# Fitting a helical minibinder to a MarR regulator

The starting design is a 63-residue minibinder with three helices, set against a MarR family transcriptional regulator from Oceanispirochaeta. Helix 1 lies along a largely hydrophobic surface, helix 3 mixes packing with salt bridges, and helix 2 makes lighter contact. Every structure and binding effect described here comes from computation, not experiment.

Target sequence: MTEDDVFRRVVAFISNIHSIESDLAQLIQDQELTPLQQNILRILYFSGPKNLSSLSQCMNMNLPNSSREVKRLSEADLILKGSSPFDKRVTQLTLTDSGKRKVEEGLKLMKESLFSSSGEWTPHRIERVLTSLTILENELFPSHH

Starting binder: MSMLLFFLRELTPILLEQAEDEEVKEKLREIYKMASDAIGSGGSREEIREVRSRLLEAAREMQ

Modelled complex:
Amino acid sequence: MTEDDVFRRVVAFISNIHSIESDLAQLIQDQELTPLQQNILRILYFSGPKNLSSLSQCMNMNLPNSSREVKRLSEADLILKGSSPFDKRVTQLTLTDSGKRKVEEGLKLMKESLFSSSGEWTPHRIERVLTSLTILENELFPSHH
Amino acid sequence: MSMLLFFLRELTPILLEQAEDEEVKEKLREIYKMASDAIGSGGSREEIREVRSRLLEAAREMQ
Repeated sequence: MTEDDVFRRVVAFISNIHSIESDLAQLIQDQELTPLQQNILRILYFSGPKNLSSLSQCMNMNLPNSSREVKRLSEADLILKGSSPFDKRVTQLTLTDSGKRKVEEGLKLMKESLFSSSGEWTPHRIERVLTSLTILENELFPSHH
Repeated sequence: MSMLLFFLRELTPILLEQAEDEEVKEKLREIYKMASDAIGSGGSREEIREVRSRLLEAAREMQ
């Protein structure tokens, strides 16, 4: 395999990744929530209740920006603001039933877009993909040795 | 934001749907949380490696 052949294969791989990213971004926008808002809902869905400070940290956002997005999601009936059972001075954020359904709808669309058209994503297939990504990282992006 | 880290995180729900062992399911939920935290903190190479390693281990346990 020549250097030109390797270069062409790397470019094709990068191009395929960009195509996947574009498809996912379109799916996220079609749910009528921003990518940031969708990420907030997914974090609460998988991580459980969070206070505003913890959510801000997960999102790498300052508190005013996080508070604004949480307010918008609360007004849309997707997040509940409550008091922590362990400290009533702490605001706890949880999903409403509508918020849970919104996350589940998004995950279904994401799965259908990413994975159903390319065959079954079994644990064996995922293992092979992850092993291949490890090899690629080591060969193309070596750390300091 | 790391696209690789986002891709790794979104493999977790795919495995969760197929998992039968509750211990494996809990590991997958923890991986999703860890990947989400890493996305928020900028997704360092070390964080990506850790998420990938744990996800690989979980996939192997399901076989």

Each mutant carries one or more swaps in the binder and is compared with the baseline, the best design so far.

## Along helices 1 and 3

The binder's Glu17, in helix 1, forms a salt bridge with target Lys111. Does p.Glu17Tyr strengthen or weaken the complex? It is predicted to weaken it greatly. No reliable pose emerges, but losing the charge pair is a plausible cause.

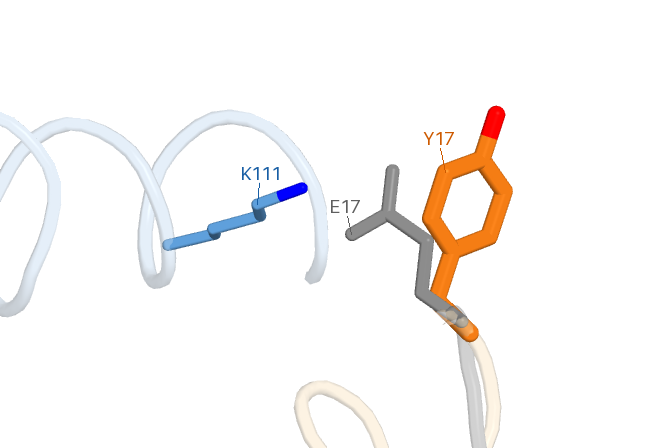
The p.Glu17Tyr swap beside target Lys111, with the old side chain gray, the new one orange and the target blue. In every panel, a dashed line is a polar contact in that particular model; the text follows the consensus of the predictions, so the two can differ.

In helix 1, Met3 touches target Glu21, and Phe6 touches target Leu24 and Met110. In helix 3, Arg52 meets target Leu130, Thr134 and Glu137. Would discarding a mutant with p.Met3Leu, p.Phe6Tyr and p.Arg52Gln mean missing a better binder? No, predicted binding is about the same, so the baseline stays. Leu3 and Tyr6 reach target Phe46, Tyr6 also meets Leu107, and Gln52 keeps only the hydrogen bond to Thr134. Gains and losses may cancel.

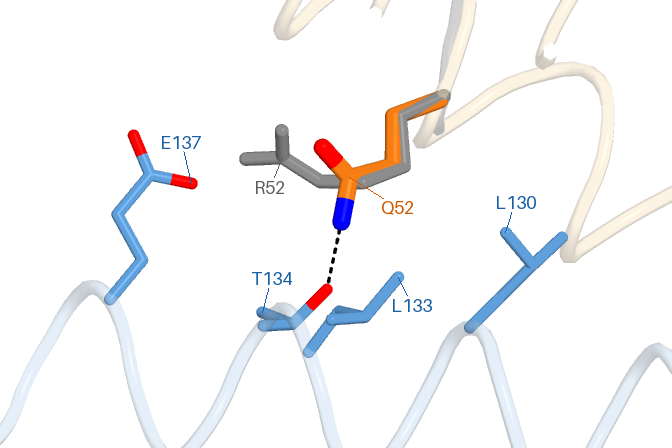
The p.Arg52Gln swap with target Leu130, Leu133, Thr134 and Glu137.

## The face of helix 3

Binder Leu55 rests against target Leu130. Does the p.Leu55Asn mutant bind better or worse than the baseline? Far worse, according to the prediction. Its placement is uncertain, though a polar amide is probably a poor partner for leucine.

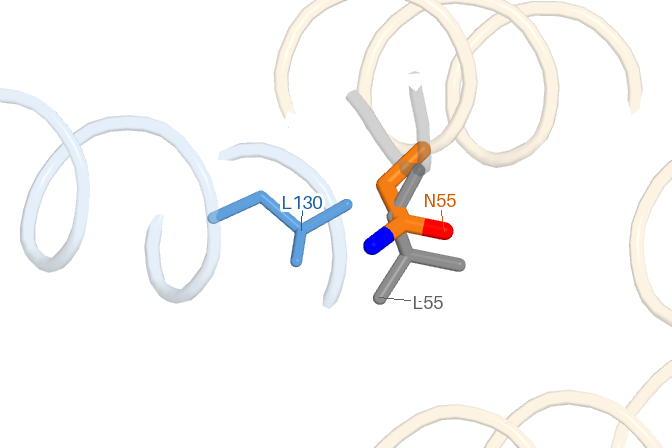
The p.Leu55Asn swap beside target Leu130.

Would p.Leu55Phe, at that same contact with target Leu130, count as affinity maturation? No, predicted affinity falls sharply, with no dependable pose. Phenylalanine is hydrophobic too, so size and shape seem to matter here.

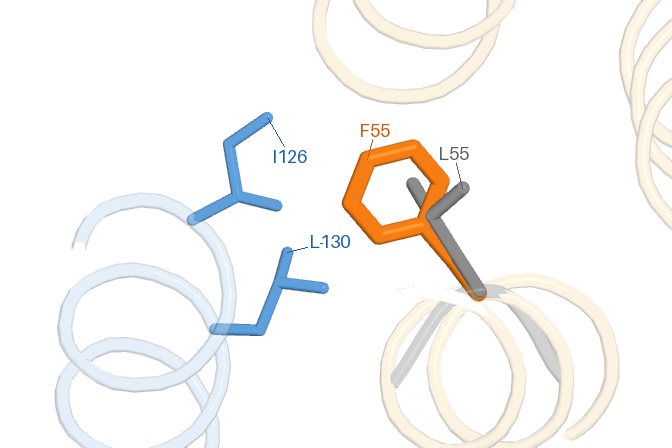
The p.Leu55Phe swap with target Ile126 and Leu130.

Binder Arg45 pairs with target Glu137, touches Phe141 and hydrogen-bonds to its backbone. Should p.Arg45Leu go into a maturation round? It is optional: modelled binding seems unaffected, and the swap is not kept. Leu45 only grazes Glu137 and the pose shifts. Binder Arg49 and Arg52 lose contacts while Met3 gains target Met110, perhaps in compensation.

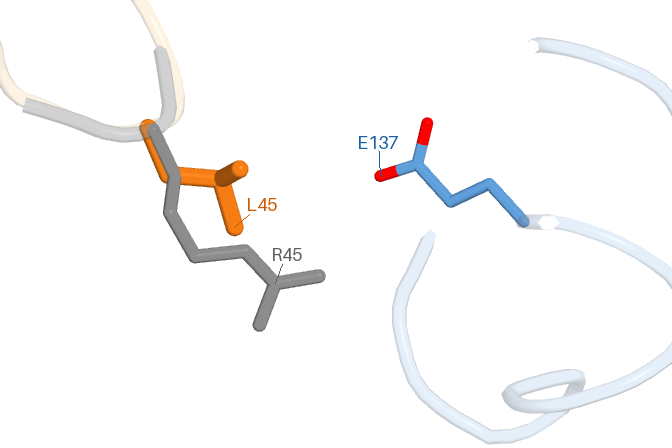
The p.Arg45Leu swap beside target Glu137.

## Around the helical bundle

Glu10, in helix 1, lies against target Met110. How does p.Glu10Asp affect the favourability of binding? Computed favourability goes down, and the mutant cannot be placed reliably. Aspartate keeps the charge but is shorter, suggesting that reach matters.

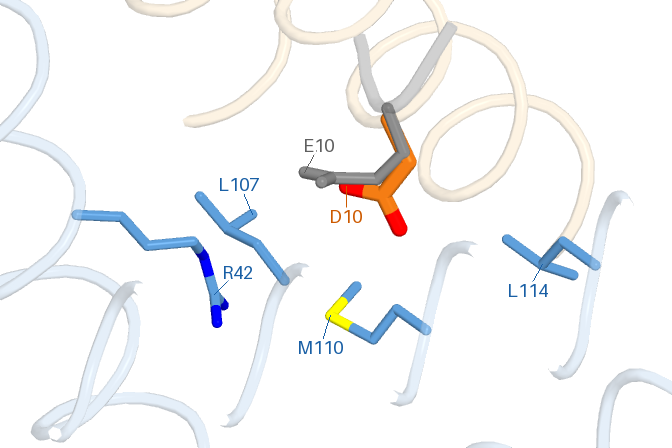
The p.Glu10Asp swap among target Arg42, Leu107, Met110 and Leu114.

Tyr32, in helix 2, leans on target Phe46. Does p.Tyr32Trp tighten or loosen the complex? Neither, by the prediction, so tyrosine stays. Trp32 finds no consistent partner, hinting that the original contact contributes little.

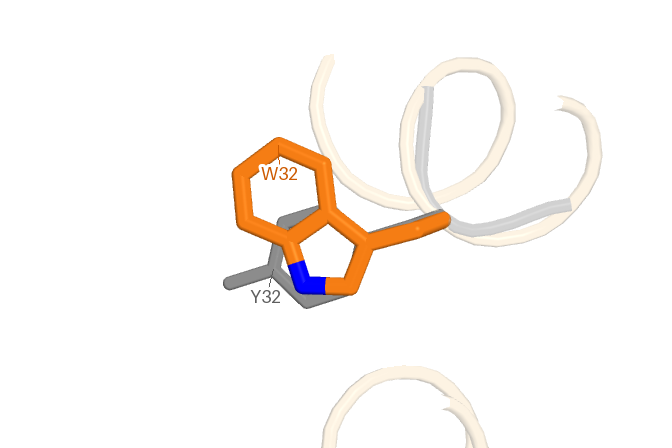
The p.Tyr32Trp swap, with no target residue near enough to draw.

Ala59, in helix 3, just brushes target Pro123, Ile126 and Glu127. Would dropping p.Ala59Leu mean overlooking a better binder? No, binding is expected to decline. There is no trustworthy pose to inspect, but leucine may need more room than this spot offers.

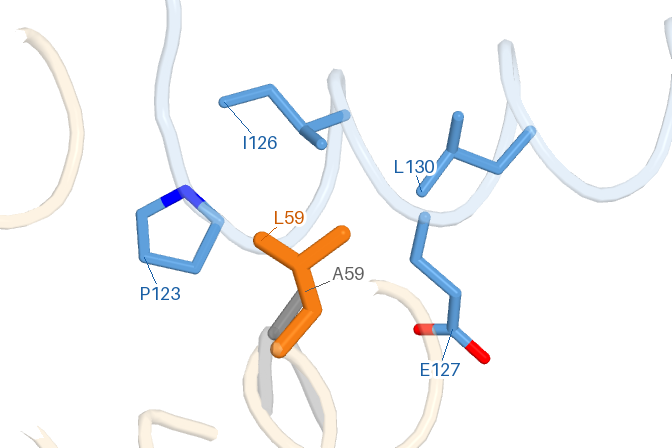
The p.Ala59Leu swap with target Pro123, Ile126, Glu127 and Leu130.

Ile14, in helix 1, contacts target Phe115 and Trp121. Is binding better or worse with p.Ile14Leu, p.Leu55Phe and p.Ala59Leu together? Predicted binding is worse, and the pose is unresolved. Both helix 3 swaps are unfavourable alone, while the effect of Leu14 is not isolated.

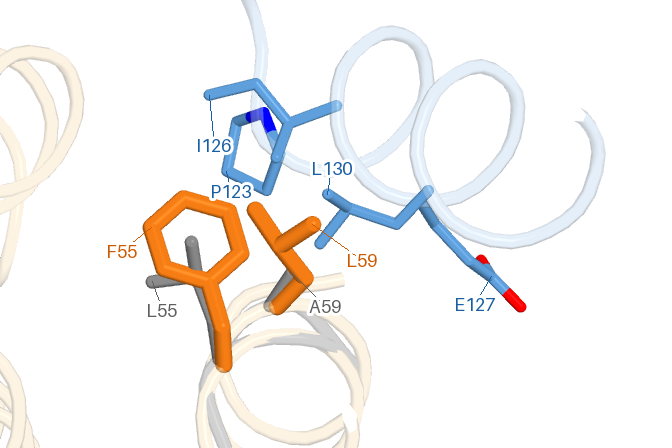
The p.Ala59Leu and p.Leu55Phe swaps with target Pro123, Ile126, Glu127 and Leu130.

## The early turns of helix 1

Binder Phe6 sits against target Leu24 and Met110. Is p.Phe6Tyr by itself an affinity-maturing change? Yes, predicted affinity rises, and this mutant becomes the baseline. Tyr6 meets target Phe46 and Leu107 instead, while binder Arg45 loses its backbone hydrogen bond to target Phe141. The hydroxyl may favour a different seat for the ring.

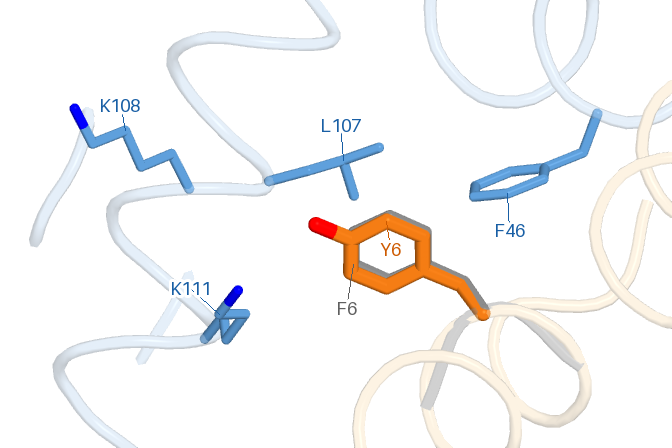
The p.Phe6Tyr swap with target Phe46, Leu107, Lys108 and Lys111.

In this baseline, binder Glu10 lies along target Lys111 and forms a salt bridge with it. Does p.Glu10Leu belong in a maturation round? Not on this showing, as it undermines modelled binding. Leu10 meets target Leu24 in a shifted pose, and binder Met3, Tyr6 and Phe7 lose target Phe46, Leu107 and Leu114, respectively. The salt bridge may help position this version of the helix.

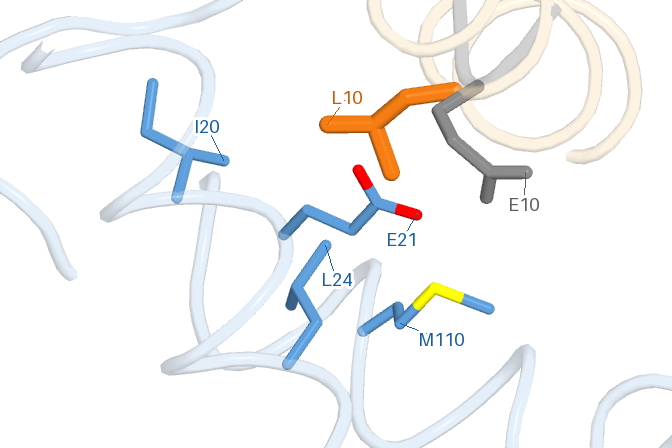
The p.Glu10Leu swap with target Ile20, Glu21, Leu24 and Met110.

Binder Phe7 nestles among target Leu114, Phe115 and Trp121. On helix 3, Arg45 pairs with target Glu137 and Met62 touches target Pro123. What do p.Phe7Val, p.Arg45Asp and p.Met62Tyr together do to the favourability of binding? It drops steeply in the prediction, leaving no credible pose. Removing a well-packed ring or placing aspartate near glutamate could hurt, but no single swap can be blamed.

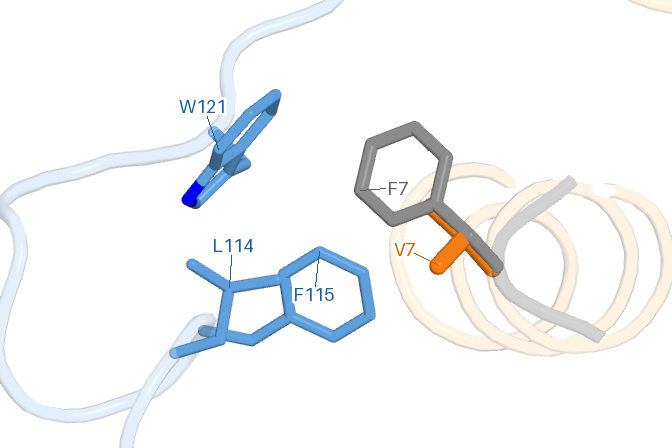
The p.Phe7Val swap with target Leu114, Phe115 and Trp121.

Binder Arg9 has no lasting target contact in the baseline. Does p.Arg9Tyr make the complex stronger or weaker? Much stronger, by the prediction, and Tyr9 joins Tyr6 in the baseline. Tyr9 takes over target Phe46 from binder Met3 and Tyr6. Met3 now touches target Glu21, and Tyr6 lies against target Arg42 and hydrogen-bonds to it, though binder Ile14 loses target Trp121. The benefit probably combines aromatic packing with better-placed neighbours.

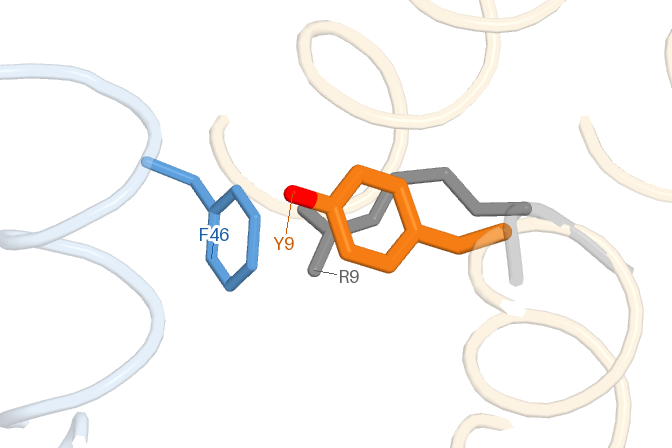
The p.Arg9Tyr swap beside target Phe46.

## Across the interface, from Phe46 to the target's C-terminal helix

Ile39, in helix 2, touches target Phe46, and binder Arg52 engages target Leu130, Thr134 and Glu137. The binder's terminal Gln63 contacts target Pro123 and hydrogen-bonds to His124. Would skipping the combination of p.Ile39Tyr, p.Arg52Asn and p.Gln63Thr cost us a better binder? No, predicted binding declines. Tyr39 and Thr63 keep their packing partners, but the His124 hydrogen bond goes, and Asn52 retains only Thr134. Binder Tyr6 also leaves target Arg42 for other contacts. Any of these losses could contribute.

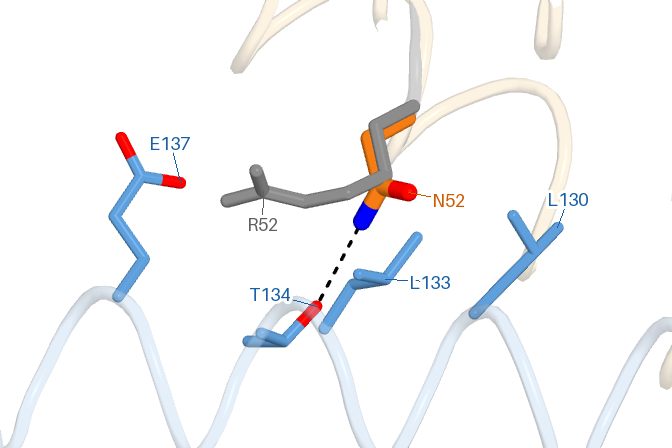
The p.Arg52Asn swap with target Leu130, Leu133, Thr134 and Glu137.

Leu15, in helix 1, spans target Pro123 and Ile126. Does the p.Leu15Val mutant bind better or worse? Worse, as modelled. Val15 keeps Ile126 but seems too short to reach Pro123, and small adjustments at binder Ala59 and Gln63 apparently fail to compensate.

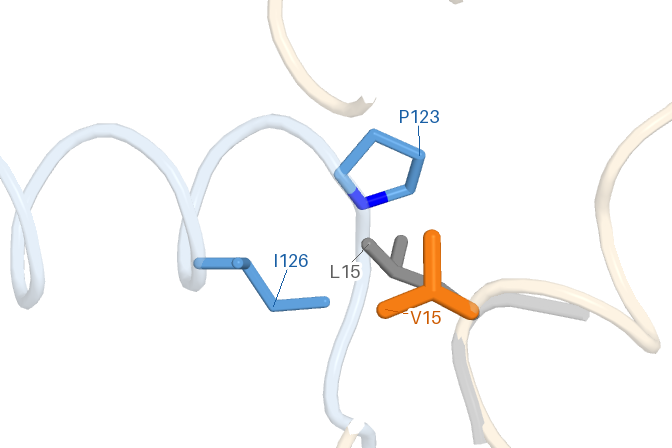
The p.Leu15Val swap with target Pro123 and Ile126.

Binder Met3 now contacts target Glu21 and Leu24, binder Glu10 rests on target Lys111 and Phe115, and binder Arg52 still holds target Leu130, Thr134 and Glu137. Do p.Met3Leu, p.Glu10Leu and p.Arg52Met together mature affinity? Yes, predicted affinity improves, and all three enter the baseline. Leu3 adds target Leu114, Leu10 adds Met110, and Met52 trades arginine's contacts for Leu133. Binder Arg49 gains a hydrogen bond to the backbone of target Phe141. Broader hydrophobic packing is a likely reason, though no swap earns the credit alone. Leu10 is unfavourable in the earlier setting, so its fit may depend on Tyr9 or the accompanying swaps.

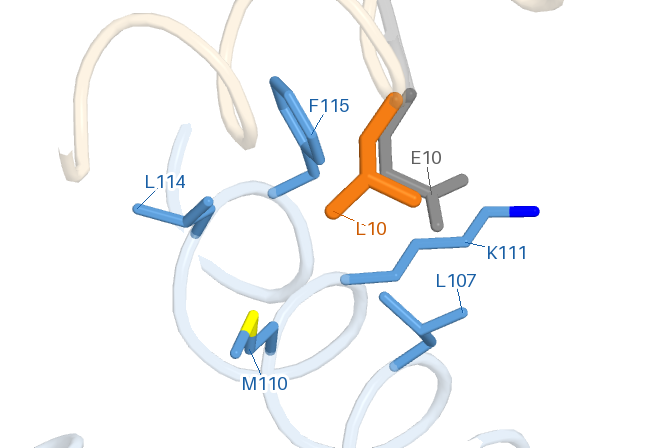
The p.Glu10Leu swap among target Leu107, Met110, Lys111, Leu114 and Phe115.

## What this target wants

The best design carries p.Met3Leu, p.Phe6Tyr, p.Arg9Tyr, p.Glu10Leu and p.Arg52Met. Its interface is modelled with confidence, and it is predicted to bind far better than the start.

Final binder: MSLLLYFLYLLTPILLEQAEDEEVKEKLREIYKMASDAIGSGGSREEIREVMSRLLEAAREMQ

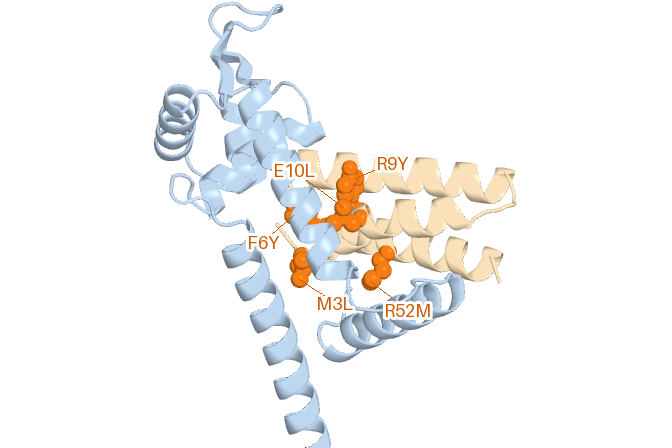
The whole final complex, with the target pale blue, the binder pale orange and the changed side chains as orange spheres.

The predictions favour tyrosines at binder positions 6 and 9, facing target Arg42 and Phe46, and each is supported by a single swap. Beside them, Leu3, Phe7, Leu10, Leu11, Ile14 and Leu15 form a hydrophobic stripe covering target Leu24, Met110, Leu114, Phe115, Trp121 and Ile126. Leucine at position 10 is favoured only in combination.

On helix 3, they favour leucine at 55 against target Leu130 and a small residue at 59, with methionine at 52 as part of the best combination. Arginines pair with target Glu127 and Glu137, although Arg45 appears replaceable by leucine.

The predictions argue against shortening position 10 to aspartate or 15 to valine, putting asparagine or phenylalanine at 55, enlarging 59 to leucine, and exchanging Glu17 for tyrosine.